User: The target is the acetyltransferase domain protein from Bacillales.

Target sequence: MDIDLLVNRPEHIEDVAKMVYKEFVIPTSSKKTYEEVVDFFKETYADIFPITFIANVDGQCVGTVSVFENDWKERPQYKPWLASLYVEPSYRSQKIGFYLIKDLLKHMKKIGYTKVFLKTKNASAYYEKRDWERIETVLDEQGENVDIFKYTLLK

Starting minibinder: MSEEEREKIIEEMLADILLDYSQELSKEEFEKLKKAAKIGLEDLKKKYDFKDDENYEYEFSYEYDENGNPILKYKRKKIKR

Modelled complex:
Amino acid sequence: MDIDLLVNRPEHIEDVAKMVYKEFVIPTSSKKTYEEVVDFFKETYADIFPITFIANVDGQCVGTVSVFENDWKERPQYKPWLASLYVEPSYRSQKIGFYLIKDLLKHMKKIGYTKVFLKTKNASAYYEKRDWERIETVLDEQGENVDIFKYTLLK
Amino acid sequence: MSEEEREKIIEEMLADILLDYSQELSKEEFEKLKKAAKIGLEDLKKKYDFKDDENYEYEFSYEYDENGNPILKYKRKKIKR
């Protein structure tokens, strides 16, 4: 299993776009089409947002996570964001999400960032155990609590 | 190894098991998986002593019983280096 940047593995752009579209677009109020999601991931970069990581097992893309400059309009001071974490069902509970996040944080530190944000409904216990700081709790459009976390990359 | 150290290992396993499910599920569905994982990990804790845990890896998955309730399944494998 290895983690890489999507920009280095452009053959997996559609694999990532399919994961993101199915998991983060279809079930939400987003009106983005599949083709718009593919076009978005064609513009992936190593040091300019968006930055996308993939997990590979035996040549198969089995998971992804991305960094966006902005992911929450109401909090422009919170940037950049870890978002779109997804692991294929048959590969879950094998720490792939852990390794994706680990490599993401390592890379963001390498390119000079001091902090990364994320939001989660279900994984707060995980992030609390991994040196992320809960800074806010808000309600989503369905009235469910969403916790906002920050990871400090320097010092 | 103390019981506190064993509980810490189990809590970390629980968090790691659930991370990859955290983005897709409603809170209600996620809590069902969490409850099932706690039960399965208590069974795992009774079965193993964790002395040489760094030499082992665990594979986890969910199966569902005839009533649709999730059950955590696990397999322990020795790491060859």

Advisor: All structures and binding effects discussed here are computed rather than measured.

User: With the starting design as the baseline, what is the expected effect of E12->Q on binding?

Advisor: It is expected to diminish binding sharply. E12, on the binder's first helix, only grazes target R130, yet with glutamine the binder has no reliable placement. The two side chains are similar in size, so the negative charge may matter more than that light contact suggests. E12 stays.

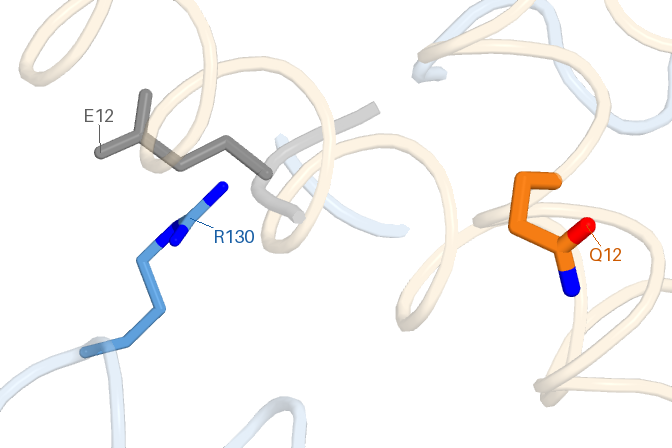
E12->Q overlaid on the baseline pose near target R130, with the old side chain gray, the new one orange and target residues blue. Only one of the repeated predictions is pictured each time, with dashes for its possible hydrogen bonds; only those that persist from model to model count as bonds in the text.

User: Would you expect S22->W to loosen the binder's hold?

Advisor: Yes, the predicted hold is far looser. S22, in the first helix, rests against target N122 and A123 and hydrogen bonds to N122 through its backbone. Tryptophan leaves the binding mode uncertain, probably because its double ring cannot fit where the chains approach so closely.

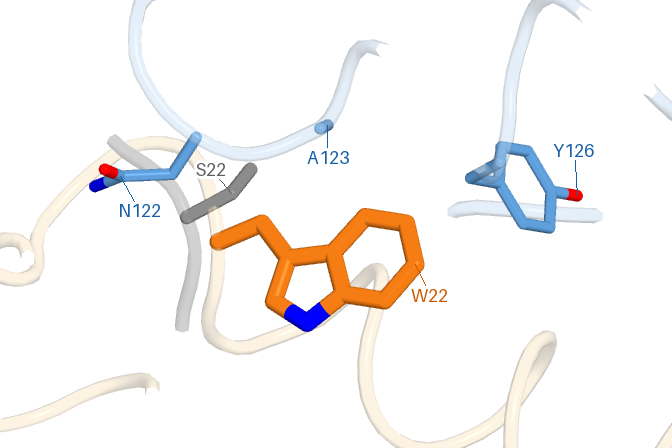
S22->W beside target N122, A123 and Y126.

User: Does the Y21->R variant outperform the baseline?

Advisor: No, it is predicted to underperform badly. The ring of Y21, on the first helix, lies against target R92. Arginine would put one positive charge beside another, which may be why no dependable complex emerges.

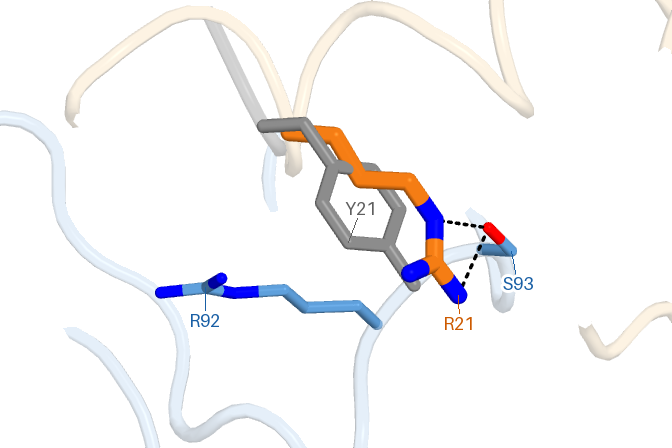
Y21->R with target R92 and S93.

User: Are L19->D and D20->N together an improvement or a regression?

Advisor: A large predicted regression, with no credible docking. In the baseline's first helix, L19 nestles against target L85, G97 and Y126. Binder D20 touches target V87 and R92 and hydrogen bonds to the backbone of S93 and G97. The pair adds charge to a hydrophobic contact and removes it from a polar one. Either could hurt, and this round cannot separate them.

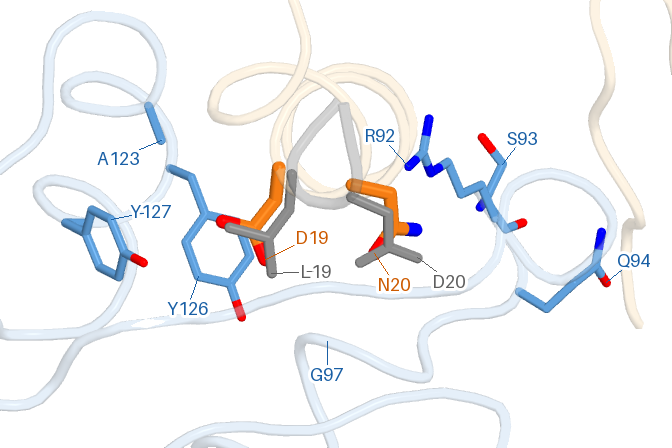
L19->D and D20->N overlaid on the baseline pose, with target R92, S93, G97 and Y126.

User: Any binding benefit from D20->R?

Advisor: None; it is a severe predicted liability. Aspartate is short and can accept hydrogen bonds from backbone amides, which suits target S93 and G97. Arginine is long, positive and a donor, so it probably cannot take over that role. The variant finds no convincing position on the target.

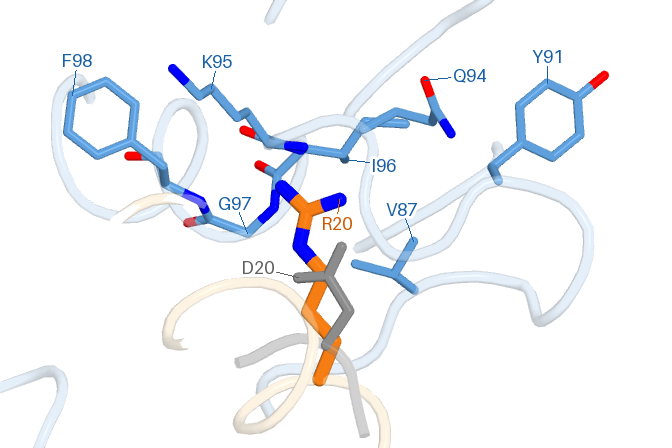
D20->R overlaid on the baseline pose, among target V87, Y91, K95 and G97.

User: What should Q23->W with E24->R do to binding?

Advisor: They are expected to diminish it. At the end of the first helix, binder Q23 contacts target F24 and L85; tryptophan keeps F24 but trades L85 for target E23. Binder E24 forms a salt bridge with target R92, whereas arginine merely brushes target E23 and T28. Binder L19 gains contact with target F98. The lost bridge is a plausible cost, though neither mutation is isolated.

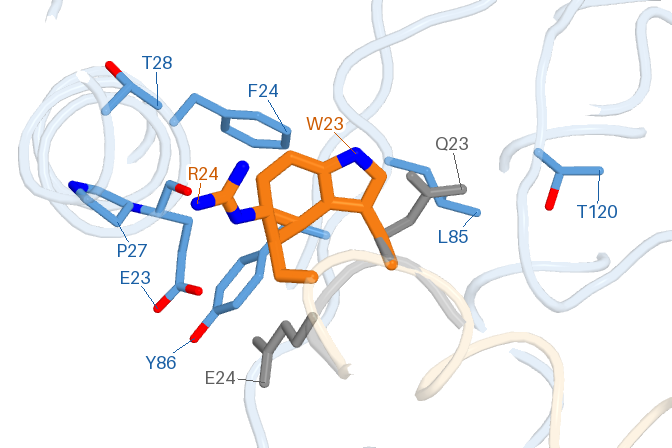
Q23->W and E24->R with target E23, F24, T28 and L85.

User: Would L19->D alone loosen the hold?

Advisor: Yes, the modelled hold loosens greatly, and the binder has no settled pose. This mutation is therefore damaging even with D20 intact. A carboxylate is costly to remove from water and likely a poor substitute for leucine against target L85 and Y126.

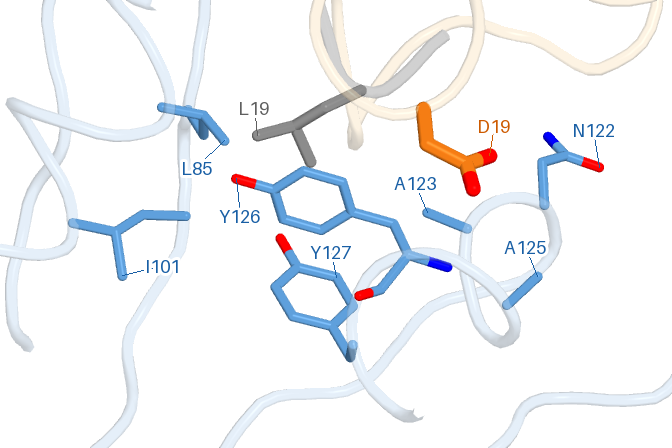
L19->D among target L85, I101, Y126 and Y127.

User: Does L19->Y bind better than the baseline?

Advisor: No, its computed binding is far worse, with no trustworthy placement. Tyrosine offers hydrophobic surface but is larger, more rigid and tipped with a hydroxyl. Taken with aspartate, it suggests that the patch at target L85, G97 and Y126 needs both a nonpolar side chain and a leucine-like shape.

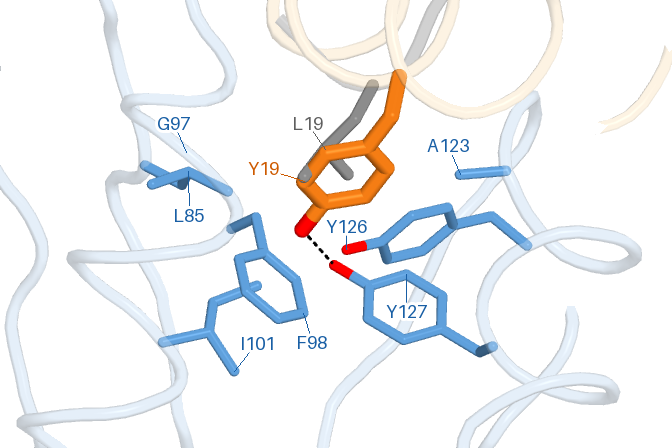
L19->Y among target L85, G97, F98 and Y126.

User: Is S26->Q with F60->M a step forward or back?

Advisor: A long step back in the predictions. Binder S26, in the loop after the first helix, skims target N122, while F60, on the first strand, hydrogen bonds through its backbone to target Q94. The variant has no clear binding mode. Methionine could in principle keep a backbone bond, so these contacts do not explain the loss. The starting design remains the baseline.

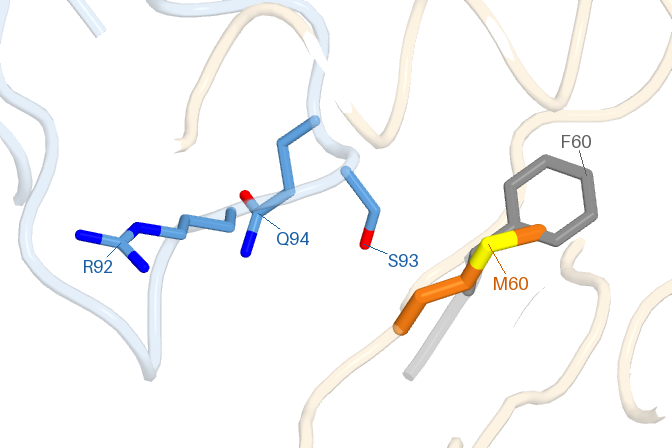
F60->M near target R92, S93 and Q94.

User: Any benefit from Q23->E?

Advisor: Yes, a predicted benefit, and this variant becomes the baseline. Glutamine contacts target F24 and L85, while the new binder E23 keeps only F24, so the contacts do not account for the gain. A negative charge might suit the neighborhood of target K119, but no salt bridge appears.

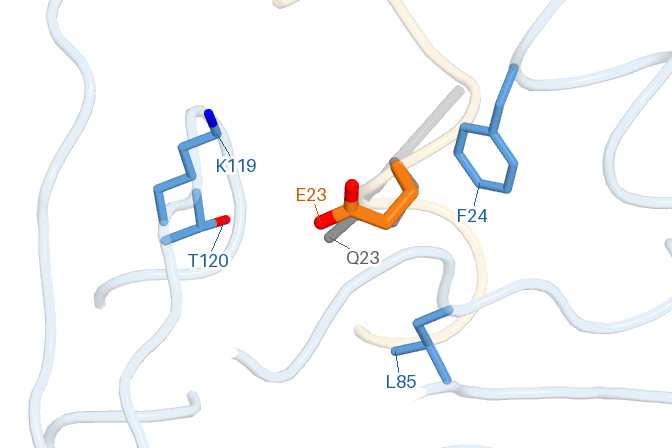
Q23->E with target F24, L85, K119 and T120.

User: On that baseline, what is the expected effect of A15->I with E24->S?

Advisor: They are expected to enhance binding, and both carry forward. On the first helix, A15 touches only target Y126, whereas isoleucine also reaches A125 and K129. Binder E24 bridges to target R92 but sits close to the like charge of target E23; serine hydrogen bonds to both. Binder E23 also gains a hydrogen bond to target T120. Fuller packing and relief of repulsion could each contribute, but their shares are unknown.

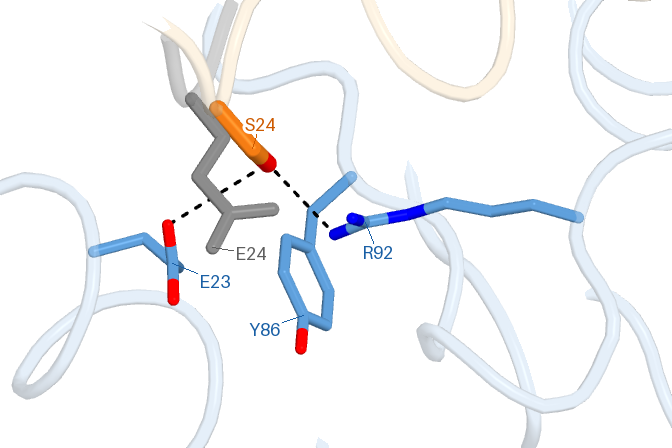
E24->S with target E23, Y86 and R92.

User: Would you expect E11->K to weaken the grip?

Advisor: Yes, the predicted grip is much weaker. E11, on the first helix, lightly touches target K129, while lysine makes no lasting contact. Farther along, binder E23 loses its packing with target F24, and binder S24 loses its bond to target E23. Repulsion between the lysines may shift the helix enough to disturb its far end.

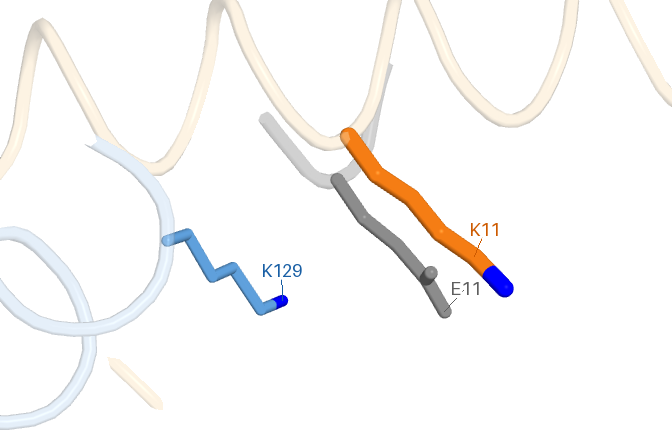
E11->K beside target K129.

User: Does D20->N by itself outperform the baseline?

Advisor: No, it is predicted to fall far short, with no reliable docking. Asparagine nearly matches aspartate in shape, but loses the charge and replaces an accepting oxygen with a donating amide group. Together with the arginine result, this suggests that the target backbone at S93 and G97 prefers a carboxylate.

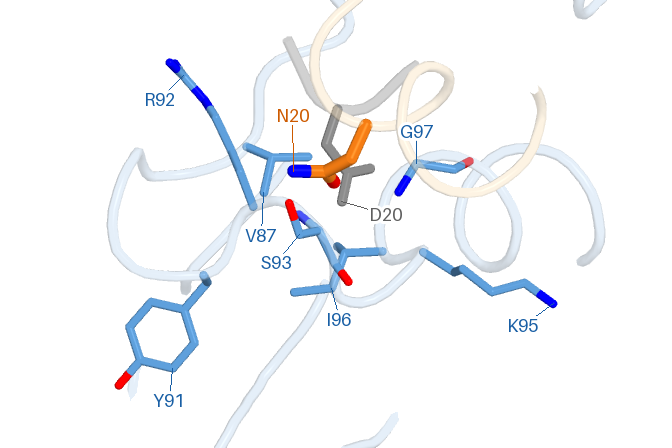
D20->N overlaid on the baseline pose, with target V87, R92, S93 and G97.

User: Is F30->W with F60->N an improvement or a regression?

Advisor: A major computed regression. F30, on the binder's second helix, leans on target N122, and binder F60 now just skirts target S93. With both replaced, the pose is uncertain. Tryptophan might crowd the interface, or asparagine might unsettle the binder's fold, but neither can be singled out.

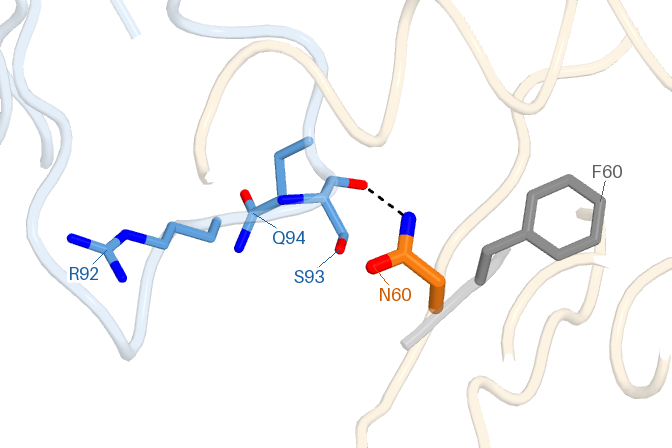
F60->N near target R92, S93 and Q94.

User: Any gain from S24->V with S26->A?

Advisor: None; the pair is a heavy predicted liability. Valine has no hydroxyl to keep serine's bonds to target E23 and R92, and finds no stable contact instead. Binder position 26 grazes target N122 either way, while binder E23 loses its bond to target T120. The contacts point toward position 24, though an effect of the loop mutation cannot be excluded.

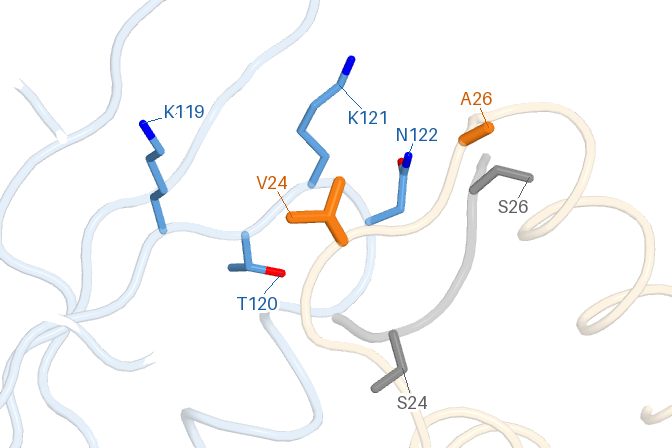
S24->V and S26->A, with the baseline binder overlaid on the new pose near target K119, T120, K121 and N122.

User: What effect is expected from Y62->I?

Advisor: It is expected to enhance binding, and it joins the baseline. Y62, on the binder's first strand, has only a glancing contact with target S93, and isoleucine has no persistent one. The contacts do not explain the gain. Isoleucine favors strands, so it may help by supporting the binder's own fold.

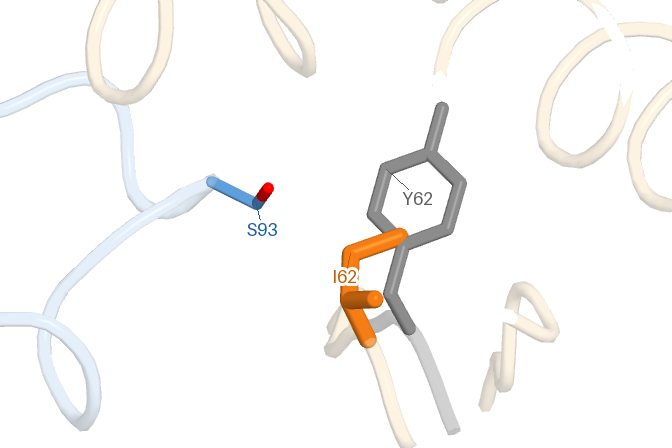
Y62->I near target S93.

User: Would D16->Y with I17->H loosen the hold?

Advisor: Yes, the modelled hold is far looser. On the first helix, D16 forms salt bridges with target K95 and R130. Tyrosine lies against both and target Y126, and hydrogen bonds to R130, but has no charge to pair with them. Binder I17 bonds through its backbone to target S93; histidine bonds to the backbone of S93 and touches S93 and K95.

Elsewhere, binder D20 gains a bond to the backbone of target I96, but binder E11, E12 and I15 lose their contacts with target K129, R130 and A125, respectively. The new contacts apparently cannot repay the lost charge pairing, although the two mutations are not separated.

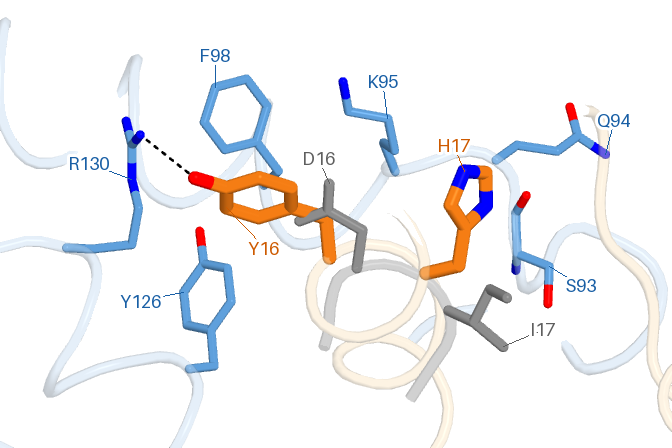
D16->Y and I17->H with target S93, K95, Y126 and R130.

User: Is it fair to say Y21->L outperforms the baseline?

Advisor: No, it is predicted to underperform by a wide margin, without a well-defined complex. Unlike arginine, leucine brings no positive charge toward target R92, so repulsion cannot explain both results. Both remove the aromatic ring and its hydroxyl, suggesting that tyrosine's fit against R92 matters.

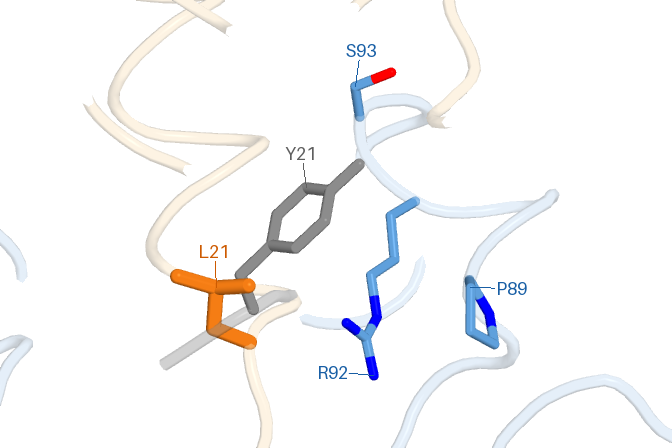
Y21->L with target P89, R92 and S93.

User: Which design is best overall?

Advisor: The one carrying A15->I, Q23->E, E24->S and Y62->I. Its predicted binding is far better than the starting design's, and its interface is modelled with confidence.

Final sequence: MSEEEREKIIEEMLIDILLDYSESLSKEEFEKLKKAAKIGLEDLKKKYDFKDDENYEYEFSIEYDENGNPILKYKRKKIKR

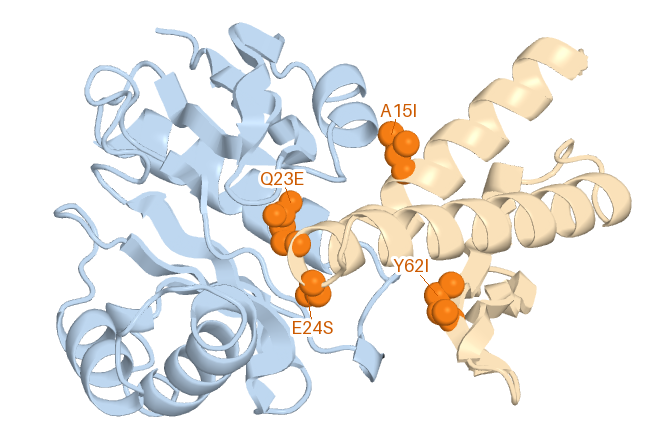
The whole final complex, with the target pale blue, the binder pale orange and side chains that differ from the start as orange spheres.

User: What does this target want from a binder?

Advisor: The predictions favor an interface carried by the binder's first helix, centered on positions 19 to 22. They favor leucine at 19 against target L85, G97 and Y126; aspartate at 20 for the target backbone at S93 and G97; tyrosine at 21 against target R92; and a small serine at 22 beside target N122 and A123.

Around that core, they favor acidic residues at binder positions 11, 12 and 16, facing target K129, R130 and K95, and glutamate at 23 near target F24 and T120. Isoleucine at 15 and serine at 24 are favored as a pair, one extending the packing around target Y126 and the other linking target E23 and R92. Beyond the helix, the backbone of binder L25 and the ring of F30 meet target N122, while isoleucine at 62 seems to help indirectly.

The predictions disfavor removing the charge at binder positions 12 or 20, reversing it at 11 or 20, placing aspartate or tyrosine at 19, giving up the ring at 21, and adding a bulky ring at 22. Paired mutations also suggest caution about losing the acid at 16 or the small hydrogen-bonding side chain at 24.